The target is a Rap1a immunity protein domain-containing protein from Burkholderiales: MKLARLLLIALLFPIATQAKTGAQLRDDCAAFDEQPNSASISSNMMRMSECLGYIHGVLDVPNLYIVRGADYCAPDGTTRDAALNVAREYIRRPEVAKMTWAGSGSQAVINAMMTKWPCKDTR

The starting antibody Fv, numbered sequentially along each chain (H: heavy, L: light, target residues unprefixed): VH: QVQLVQSGAEVKKPGASVKVSCKASGYTFTNYYMNWVRQAPGQGLEWMGWIYPGNGDTNYAQKVQGRVTMTADTSTSTAYMDLRSLRSDDTAVYYCARNYGKGPQSFLHAMDVWGQGTTVTVSS VL: DIVMTQTPLSLSVTPGQPASISCKSSQSLSEGDVWNFLYWYLQKPGQPPQLLIYEASERDSGVPDRFSGSGSGTDFTLKISRVEAEDVGIYYCMQSYEAPLTFGQGTKVEIK

Co-folded model of the target and the binder:
């Protein structure tokens, strides 16, 4: 009874999770640059899906960058695939990898957009 | 509009120091990297380093490492470049130039607004 | 350090004729398919440099469409479809792939 109640109470507490960091996103997106074998192909495909799904989700929430105080000015007609590649390719860049990434993966995606497409004529 | 206005020409002797100022206006000074670029007479452009005024972070070119200090006064929106132990080959026009992109993630980018230049002449 | 090599170093052009400037880097300035850390500047006589082209091919605001940039990897080109008197000056390529930022030697463009 006491042990069973303790186990039940532990199961009712939410597992604390942390948002994906920029470094964790970079590690997932590195799957696109790997040559998997039969033993690693399922893990490689899962990491690629994590990368694309995460970046896609961030870019589909247009008010996210307003809440963070970020602004960027993608050209008219910019495709989702182009924006996805901007983010994915930015985070693997050697000079970016040297930065201290204490922020979330969403900050890494927004940073990529702001770097690629700065708003011209900012006052 | 966005402007960078630099201090006037300087004539120095070898071994002296020079401090060039760059007054920014028309934008949020703390949100953009400030670069320093010099040009010796009849020569090309040479990047010297940058400062991010929002946090004071700097990066200096190896050729001037140890002789240069870049600072920013956020209360006056003014960047400074202090070059010490001057040599005759430090004779150049010194430019400040703002990064095109906003924020600390734009640390390696185009320079879209340039100051008018400050001529520093080092002669014995 | 990334070495940037421009050719030619000097170019004399009849007004209205095209001009082409090459910039080659000692290592790739591209990251994947969408990032090209290459920029073009014009320094008119007695003036500071001004940005013309960013990311190899994108004209800065107010730059006439007779200027176009192209290239990737280590080979980049600036073209002026019709050189005008106001285009006189020294053209520089610059890389921002890594610190230190480095410039080409410059190409002086003159009207003959």
């Amino acid at each position: 009874m006491k042990l069973a109640r303790l186990l039940l109470i532990a199961l009712l507490f939410p597992i604390a999770t942390q948002a994906k960091t920029g470094a964790q996103l970079r590690d997932d997106c590195a799957a696109f640059d790997e040559q998997p074998n039969s033993a690693s192909i399922s893990s490689n495909m899962m990491r690629m899906s994590e990368c694309l799904g995460y970046i896609h989700g961030v870019l589909d929430v247009p008010n996210l960058y307003i809440v963070r105080g970020a602004d960027y000015c993608a050209p008219d007609g910019t495709t989702r695939d182009a924006a996805l590649n901007v983010a994915r390719e930015y985070i693997r860049r050697p000079e970016v990898a040297k930065m201290t990434w204490a922020g979330s993966g969403s900050q890494a995606v927004i940073n990529a957009m702001m770097t690629k497409w700065p708003c011209k004529d900012t006052r | 509009q966005v402007q960078l206005v630099q201090s006037g020409a300087e004539v120095k002797k070898p071994g002296a120091s020079v401090k060039v100022s760059c007054k920014a206006s028309g934008y949020t000074f703390t949100n953009y990297y400030m670069n320093w670029v010099r040009q010796a007479p009849g020569q090309g452009l040479e990047w010297m380093g940058w400062i991010y005024p929002g946090n004071g972070d700097t990066n200096y070119a190896q050729k001037v490492q140890g002789r240069v200090t870049m600072t920013a006064d956020t209360s006056t929106s003014t960047a400074y470049m202090d070059l010490r132990s001057l040599r005759s080959d430090d004779t150049a026009v010194y430019y400040c130039a703002r990064n095109y992109g906003k924020g600390p993630q734009s640390f390696l980018h185009a320079m879209d607004v340039w100051g008018q230049g400050t001529t520093v002449t080092v002669s014995s | 350090d990334i070495v940037m090599t421009q050719t030619p170093l000097s170019l004399s052009v009849t007004p209205g004729q095209p001009a082409s400037i090459s910039c080659k880097s000692s290592q790739s300035l591209s990251e994947g398919d969408v990032w090209n850390f290459l920029y073009w500047y014009l320094q008119k006589p007695g003036q500071p440099p001004q940005l013309l082209i960013y990311e190899a091919s994108e004209r800065d605001s107010g730059v006439p469409d007779r200027f176009s940039g192209s290239g990737s990897g280590t080979d980049f080109t600036l073209k002026i479809s019709r050189v005008e008197a106001e285009d006189v000056g020294i053209y520089y390529c610059m890389q921002s792939y890594e610190a230190p930022l480095t410039f080409g030697q410059g190409t002086k463009v003159e009207i003959k």

All structures and outcomes here are computed, with effects judged at the predicted interface rather than measured.

How does a design with H:Y27N, H:P104A and L:V34I compare with the starting parent sequence?

It underperforms in silico. L:Ile34 still touches Asn85 and Val86 but lacks valine's backbone hydrogen bonds to Glu89 and Lys116. Neither new heavy-chain residue holds a contact. The pose shifts, breaking the H:Lys102 salt bridge to Asp71.

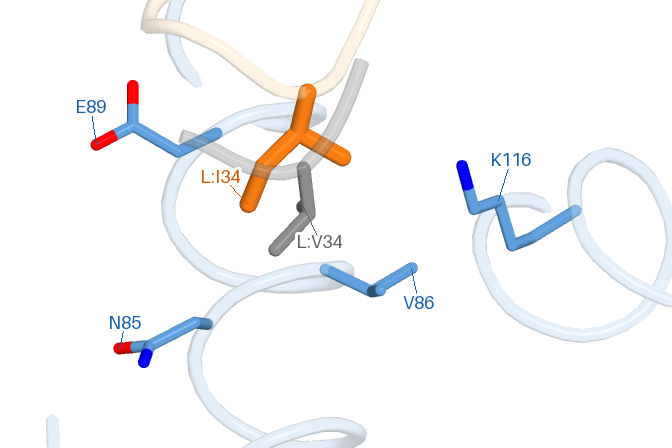
L:V34I beside Asn85, Val86, Glu89 and Lys116, with the old side chain gray, the new orange and target residues blue. The close-ups each come from a single predicted structure, whose polar contacts are dashed; the text counts only contacts that most of the models share.

What follows from L:D33Y, L:F37I and L:Y97R?

Binding is predicted to be far worse, and the complex cannot be modelled reliably. In the parent sequence, L:Phe37 rests against Arg93 and L:Tyr97 against Pro94. Losing both rings while adding positive charge near Arg93 may be the cost.

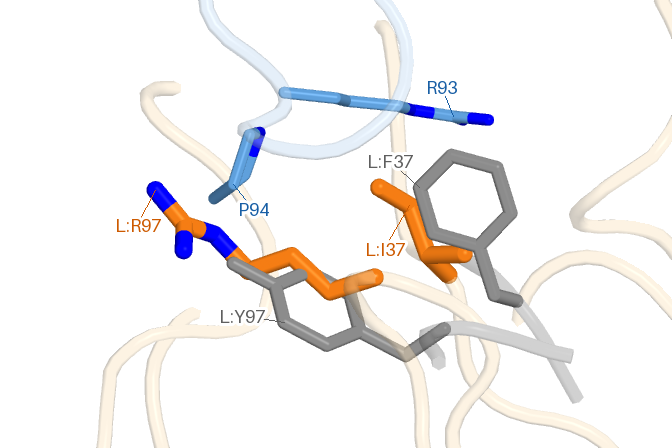
L:Y97R and L:F37I with Arg93 and Pro94.

What about H:G101M, L:V34I and L:E98H?

The combination is predicted to be deleterious, with an uncertain pose. Methionine could crowd Pro118, and isoleucine may again disturb the bonds to Glu89 and Lys116. Removing the negative charge of L:Glu98 beside Glu95 does not compensate.

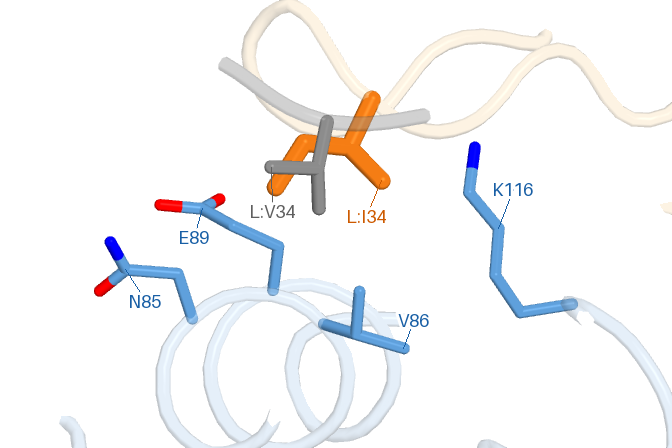
L:V34I among Asn85, Val86, Glu89 and Lys116.

How do H:Y32F, L:G32K and L:W35F fare?

They underperform greatly in silico, leaving no dependable pose. L:Trp35 lies against Val86, Glu89, Tyr90, Thr115 and Lys116 and hydrogen-bonds to the Val86 backbone. Phenylalanine is smaller and lacks the indole NH, while the new lysine may repel Arg92.

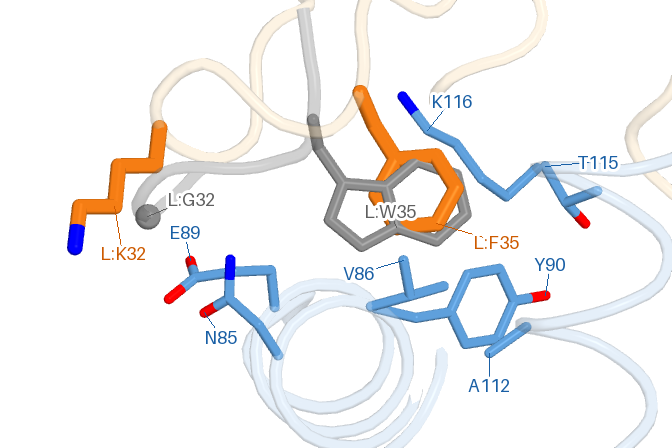
L:W35F and L:G32K near Val86, Glu89, Tyr90 and Lys116.

What happens with H:F107Q, L:W35D and L:Y97R?

This design is predicted to bind far worse, and its placement is unresolved. It removes aromatic rings that touched Met99, Tyr90 and Pro94, respectively. Aspartate seems especially unsuited to tryptophan's partly hydrophobic site beside Glu89.

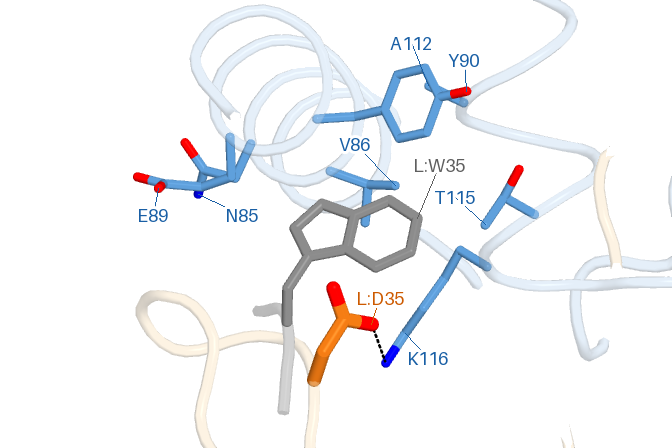
L:W35D near Val86, Glu89, Tyr90 and Thr115.

Do H:G101K, L:D33K and L:Y54W help or hurt?

They are predicted to be strongly deleterious. Lysine in place of L:Asp33 might have complemented Glu89, but added bulk near Pro118 and Lys120 could interfere. Without a reliable pose, the cause stays open.

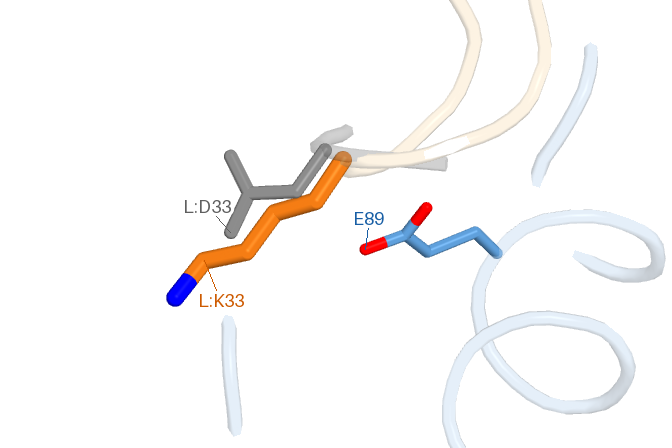
L:D33K beside Glu89, with the variant overlaid on the parent pose.

What is the effect of H:Y100I, L:E31L and L:A99R?

The design outperforms in silico and becomes the parent sequence. L:Leu31 gives up a salt bridge to Arg92 but adds Tyr90 to its contacts with Glu89, Arg92 and Arg93, suggesting that nonpolar packing suits this spot. L:Arg99 forms a salt bridge with Glu95, and H:Ile100 still meets Pro118 and Lys120. CDR-H1 also engages Asp121, although L:Asp33 and L:Val34 lose backbone bonds to Glu89. No swap can be credited alone.

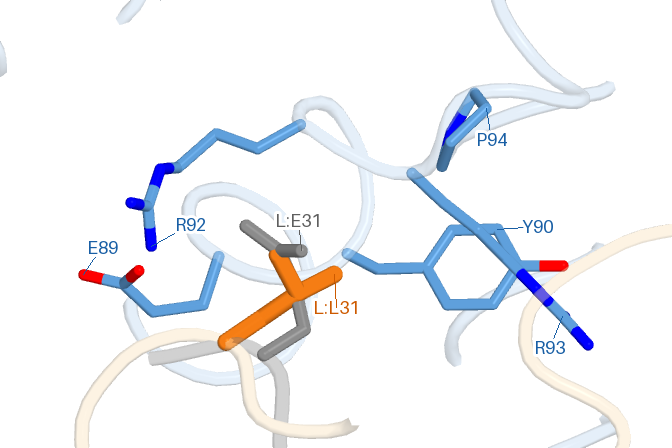
L:E31L among Glu89, Tyr90, Arg92 and Arg93.

How does this parent sequence respond to H:Q105Y, H:H109R and L:R99K?

Predicted binding is far worse, with no trustworthy pose. H:Gln105 touched Asn111, H:His109 hydrogen-bonded to the Thr115 backbone, and L:Arg99 paired with Glu95. Lysine preserves that charge, but the larger heavy-chain residues may not fit.

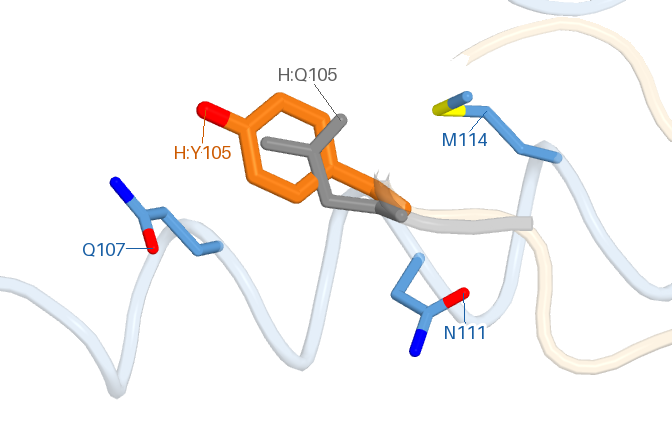
H:Q105Y overlaid on the parent pose near Gln107, Asn111 and Met114.

What do H:G103N, H:F107W and L:E98D do?

Together they are predicted to be beneficial, and all enter the parent sequence. L:Asp98 contacts Pro94 and forms a salt bridge with Lys98, where the longer glutamate only grazed the target. H:Asn103 and neighboring H:Pro104 settle against Met114. These gains plausibly outweigh the Glu95 contact lost by H:Trp107, which finds no steady partner.

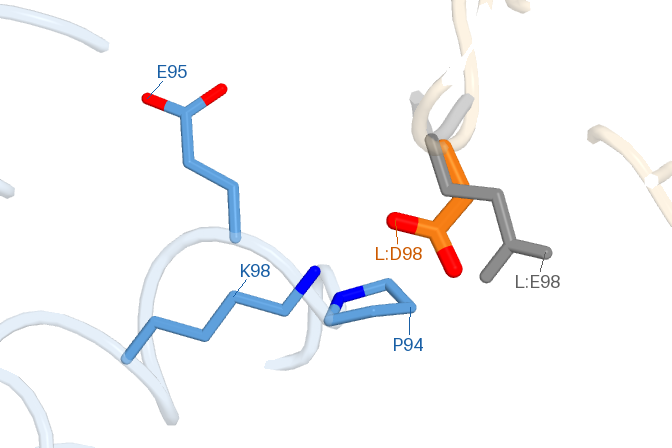
L:E98D with Pro94, Glu95 and Lys98.

Where do H:Q105R, L:L31Y and L:F37L lead?

The design underperforms sharply in silico and cannot be placed with confidence. L:Leu31 and L:Phe37 both lay against Tyr90 and Arg93, so enlarging one and shrinking the other may spoil a shared fit. Arginine also replaces a neutral contact with Gln107.

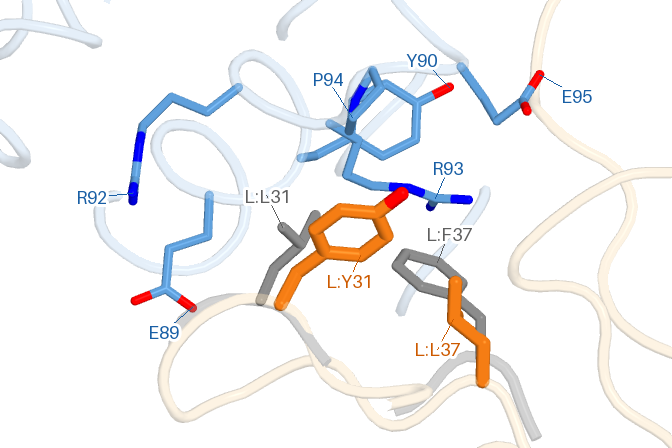
L:L31Y and L:F37L around Glu89, Tyr90, Arg92 and Arg93.

How about H:Y27Q, L:L31N and L:S96G?

This set is predicted to bind worse. L:Asn31 hydrogen-bonds to the Glu89 backbone but loses Tyr90, Arg92 and Arg93, consistent with too little nonpolar surface. H:Gln27 leaves Asp121, and nearby hydrogen bonds to that residue disappear. L:Gly96 keeps serine's backbone bond to Arg93.

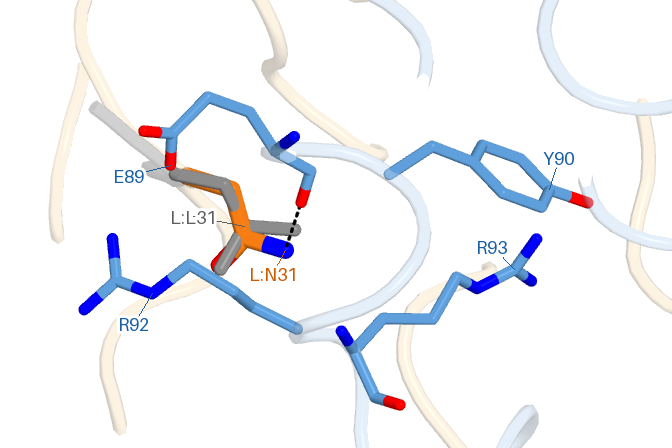
L:L31N with Glu89, Tyr90, Arg92 and Arg93.

What results from H:S106P, L:L31E and L:R99Y?

The swaps are predicted to be highly deleterious. The restored L:Glu31 touches only Arg92, which again points to leucine as the better fit. H:Pro106 loses serine's contact with Asn111, L:Tyr99 merely brushes Glu95, and H:Tyr32 releases Asp121.

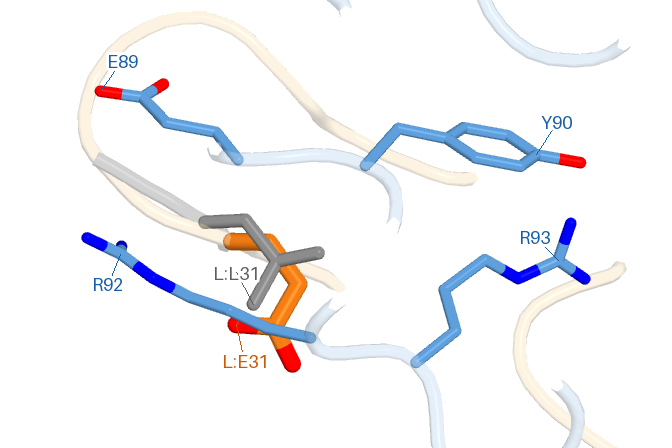
L:L31E beside Glu89, Tyr90, Arg92 and Arg93.

How does a design with H:L108K, L:W35G and L:S61R perform?

It underperforms severely in silico, and its pose is unreliable. Glycine removes the whole indole from between Val86, Tyr90, Ala112 and Thr115, probably leaving a gap. Lysine also brings positive charge to where H:Leu108 met Arg93.

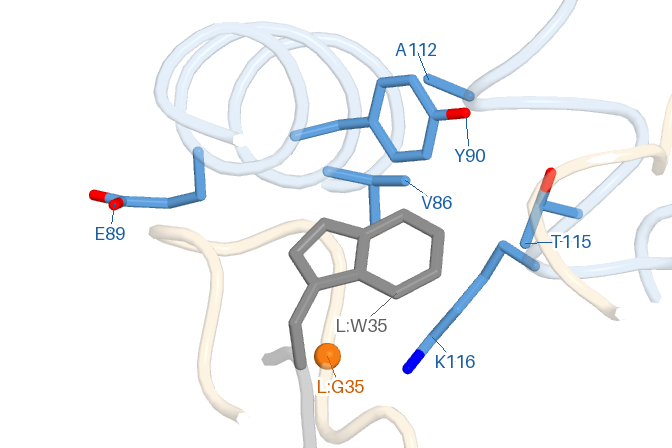
L:W35G overlaid on the parent pose among Val86, Tyr90, Ala112 and Thr115.

What comes of H:N103G, H:P104G and H:L108I?

They are predicted to be neutral, so the parent sequence stays. Both glycines only skim Met114, and H:Ile108 keeps Glu95 but loses Arg93. New contacts may compensate, as H:Trp107 reaches Asn111 and Met114 and H:Ser106 meets Trp101.

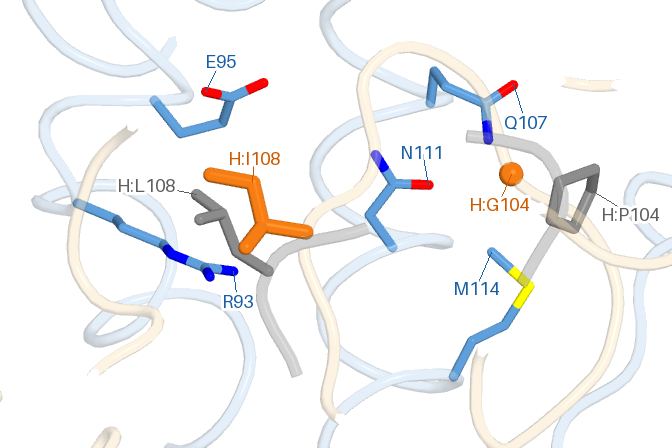
H:L108I and H:P104G with Arg93, Glu95, Gln107 and Met114.

Are H:Y32L, H:Q105N and H:H109Q a gain or a loss?

Binding is predicted to be much worse. H:Leu32 lacks tyrosine's hydroxyl and loses Asp121, H:Gln109 loses Thr115, and the shorter H:Asn105 leaves Gln107. The binder shifts, and the H:Lys102 salt bridge to Asp71 breaks.

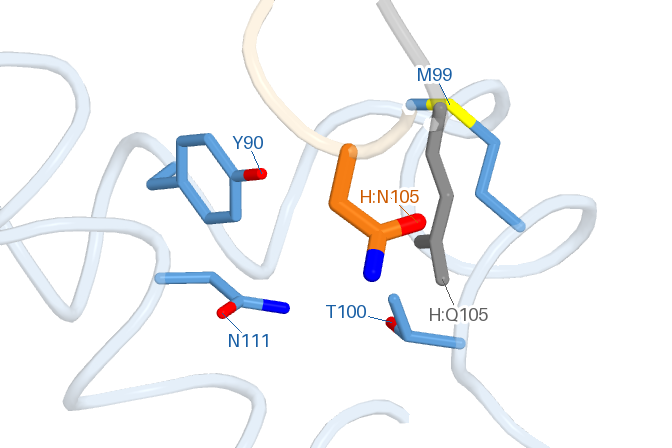
H:Q105N near Tyr90, Met99 and Asn111, with the parent binder overlaid on the new pose.

What if the swaps are H:T28S, H:N31Y and L:L31K?

The design underperforms by a wide margin in silico. L:Lys31 loses leucine's packing and sits near Arg92, where repulsion is likely. H:Ser28 drops threonine's hydrogen bonds to Asp121 despite retaining a hydroxyl, and H:Tyr31 adds no lasting contact.

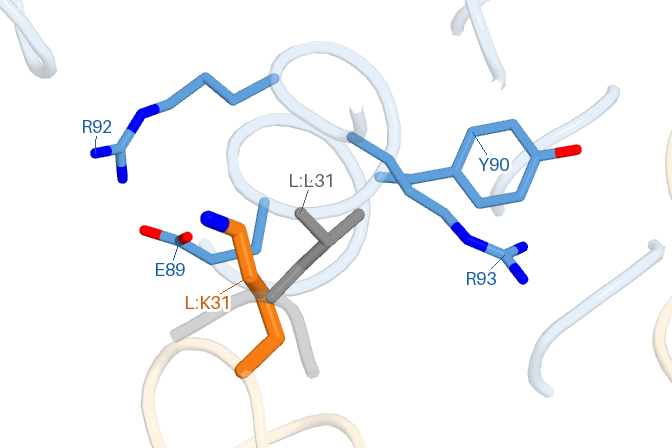
L:L31K near Glu89, Tyr90, Arg92 and Arg93.

How do H:H109F, L:F37S and L:S61E affect the parent sequence?

They are predicted to be strongly deleterious, and no convincing pose emerges. Phenylalanine cannot reproduce histidine's hydrogen bond to Thr115, and serine removes the ring that met Tyr90 and Arg93. Either loss could matter, whereas L:Ser61 had no steady contact.

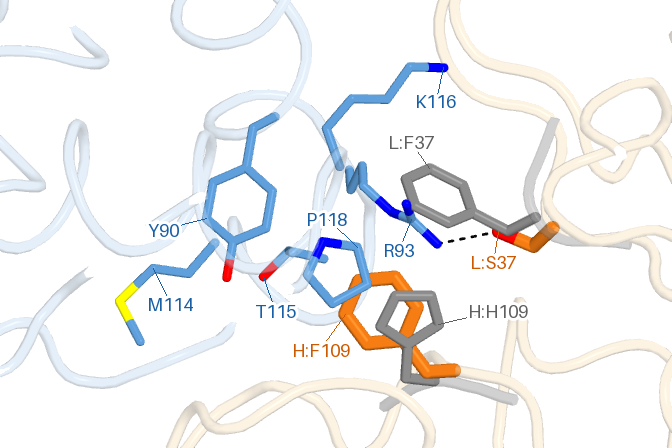
L:F37S and H:H109F with Tyr90, Arg93 and Thr115.

The best design overall carries H:Y100I, H:G103N, H:F107W, L:E31L, L:E98D and L:A99R. It is predicted to bind far better than the start, with moderate confidence in its modelled interface: VH: QVQLVQSGAEVKKPGASVKVSCKASGYTFTNYYMNWVRQAPGQGLEWMGWIYPGNGDTNYAQKVQGRVTMTADTSTSTAYMDLRSLRSDDTAVYYCARNIGKNPQSWLHAMDVWGQGTTVTVSS VL: DIVMTQTPLSLSVTPGQPASISCKSSQSLSLGDVWNFLYWYLQKPGQPPQLLIYEASERDSGVPDRFSGSGSGTDFTLKISRVEAEDVGIYYCMQSYDRPLTFGQGTKVEIK

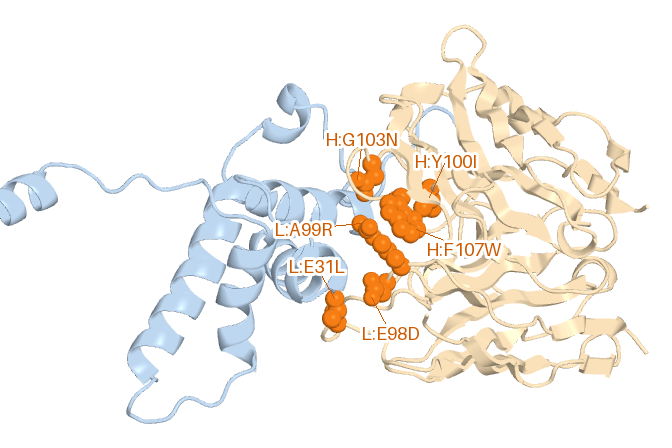
The final complex, with the target pale blue, the binder pale orange and side chains that differ from the start as orange spheres.

The predictions favor nonpolar and aromatic side chains around Val86, Tyr90 and Arg93: L:Leu31, L:Trp35 and L:Phe37. Nearby, they favor L:Tyr97 against Pro94 and the short, acidic L:Asp98 facing Lys98. The preferred heavy chain supplies polar anchors, with H:Thr28 and H:Tyr32 bonding to Asp121, H:Lys102 pairing with Asp71 and Asp121, and H:His109 bonding to the Thr115 backbone. The CDR-H3 tip near Met114 appears more tolerant.

Because swaps came in groups, each preference is an inference. Within that limit, the predictions argue against charged, polar or bulkier replacements for L:Leu31, against shrinking L:Trp35 or L:Phe37, against adding positive charge beside Arg92 and Arg93, and against giving up the hydrogen bonds to Thr115 and Asp121.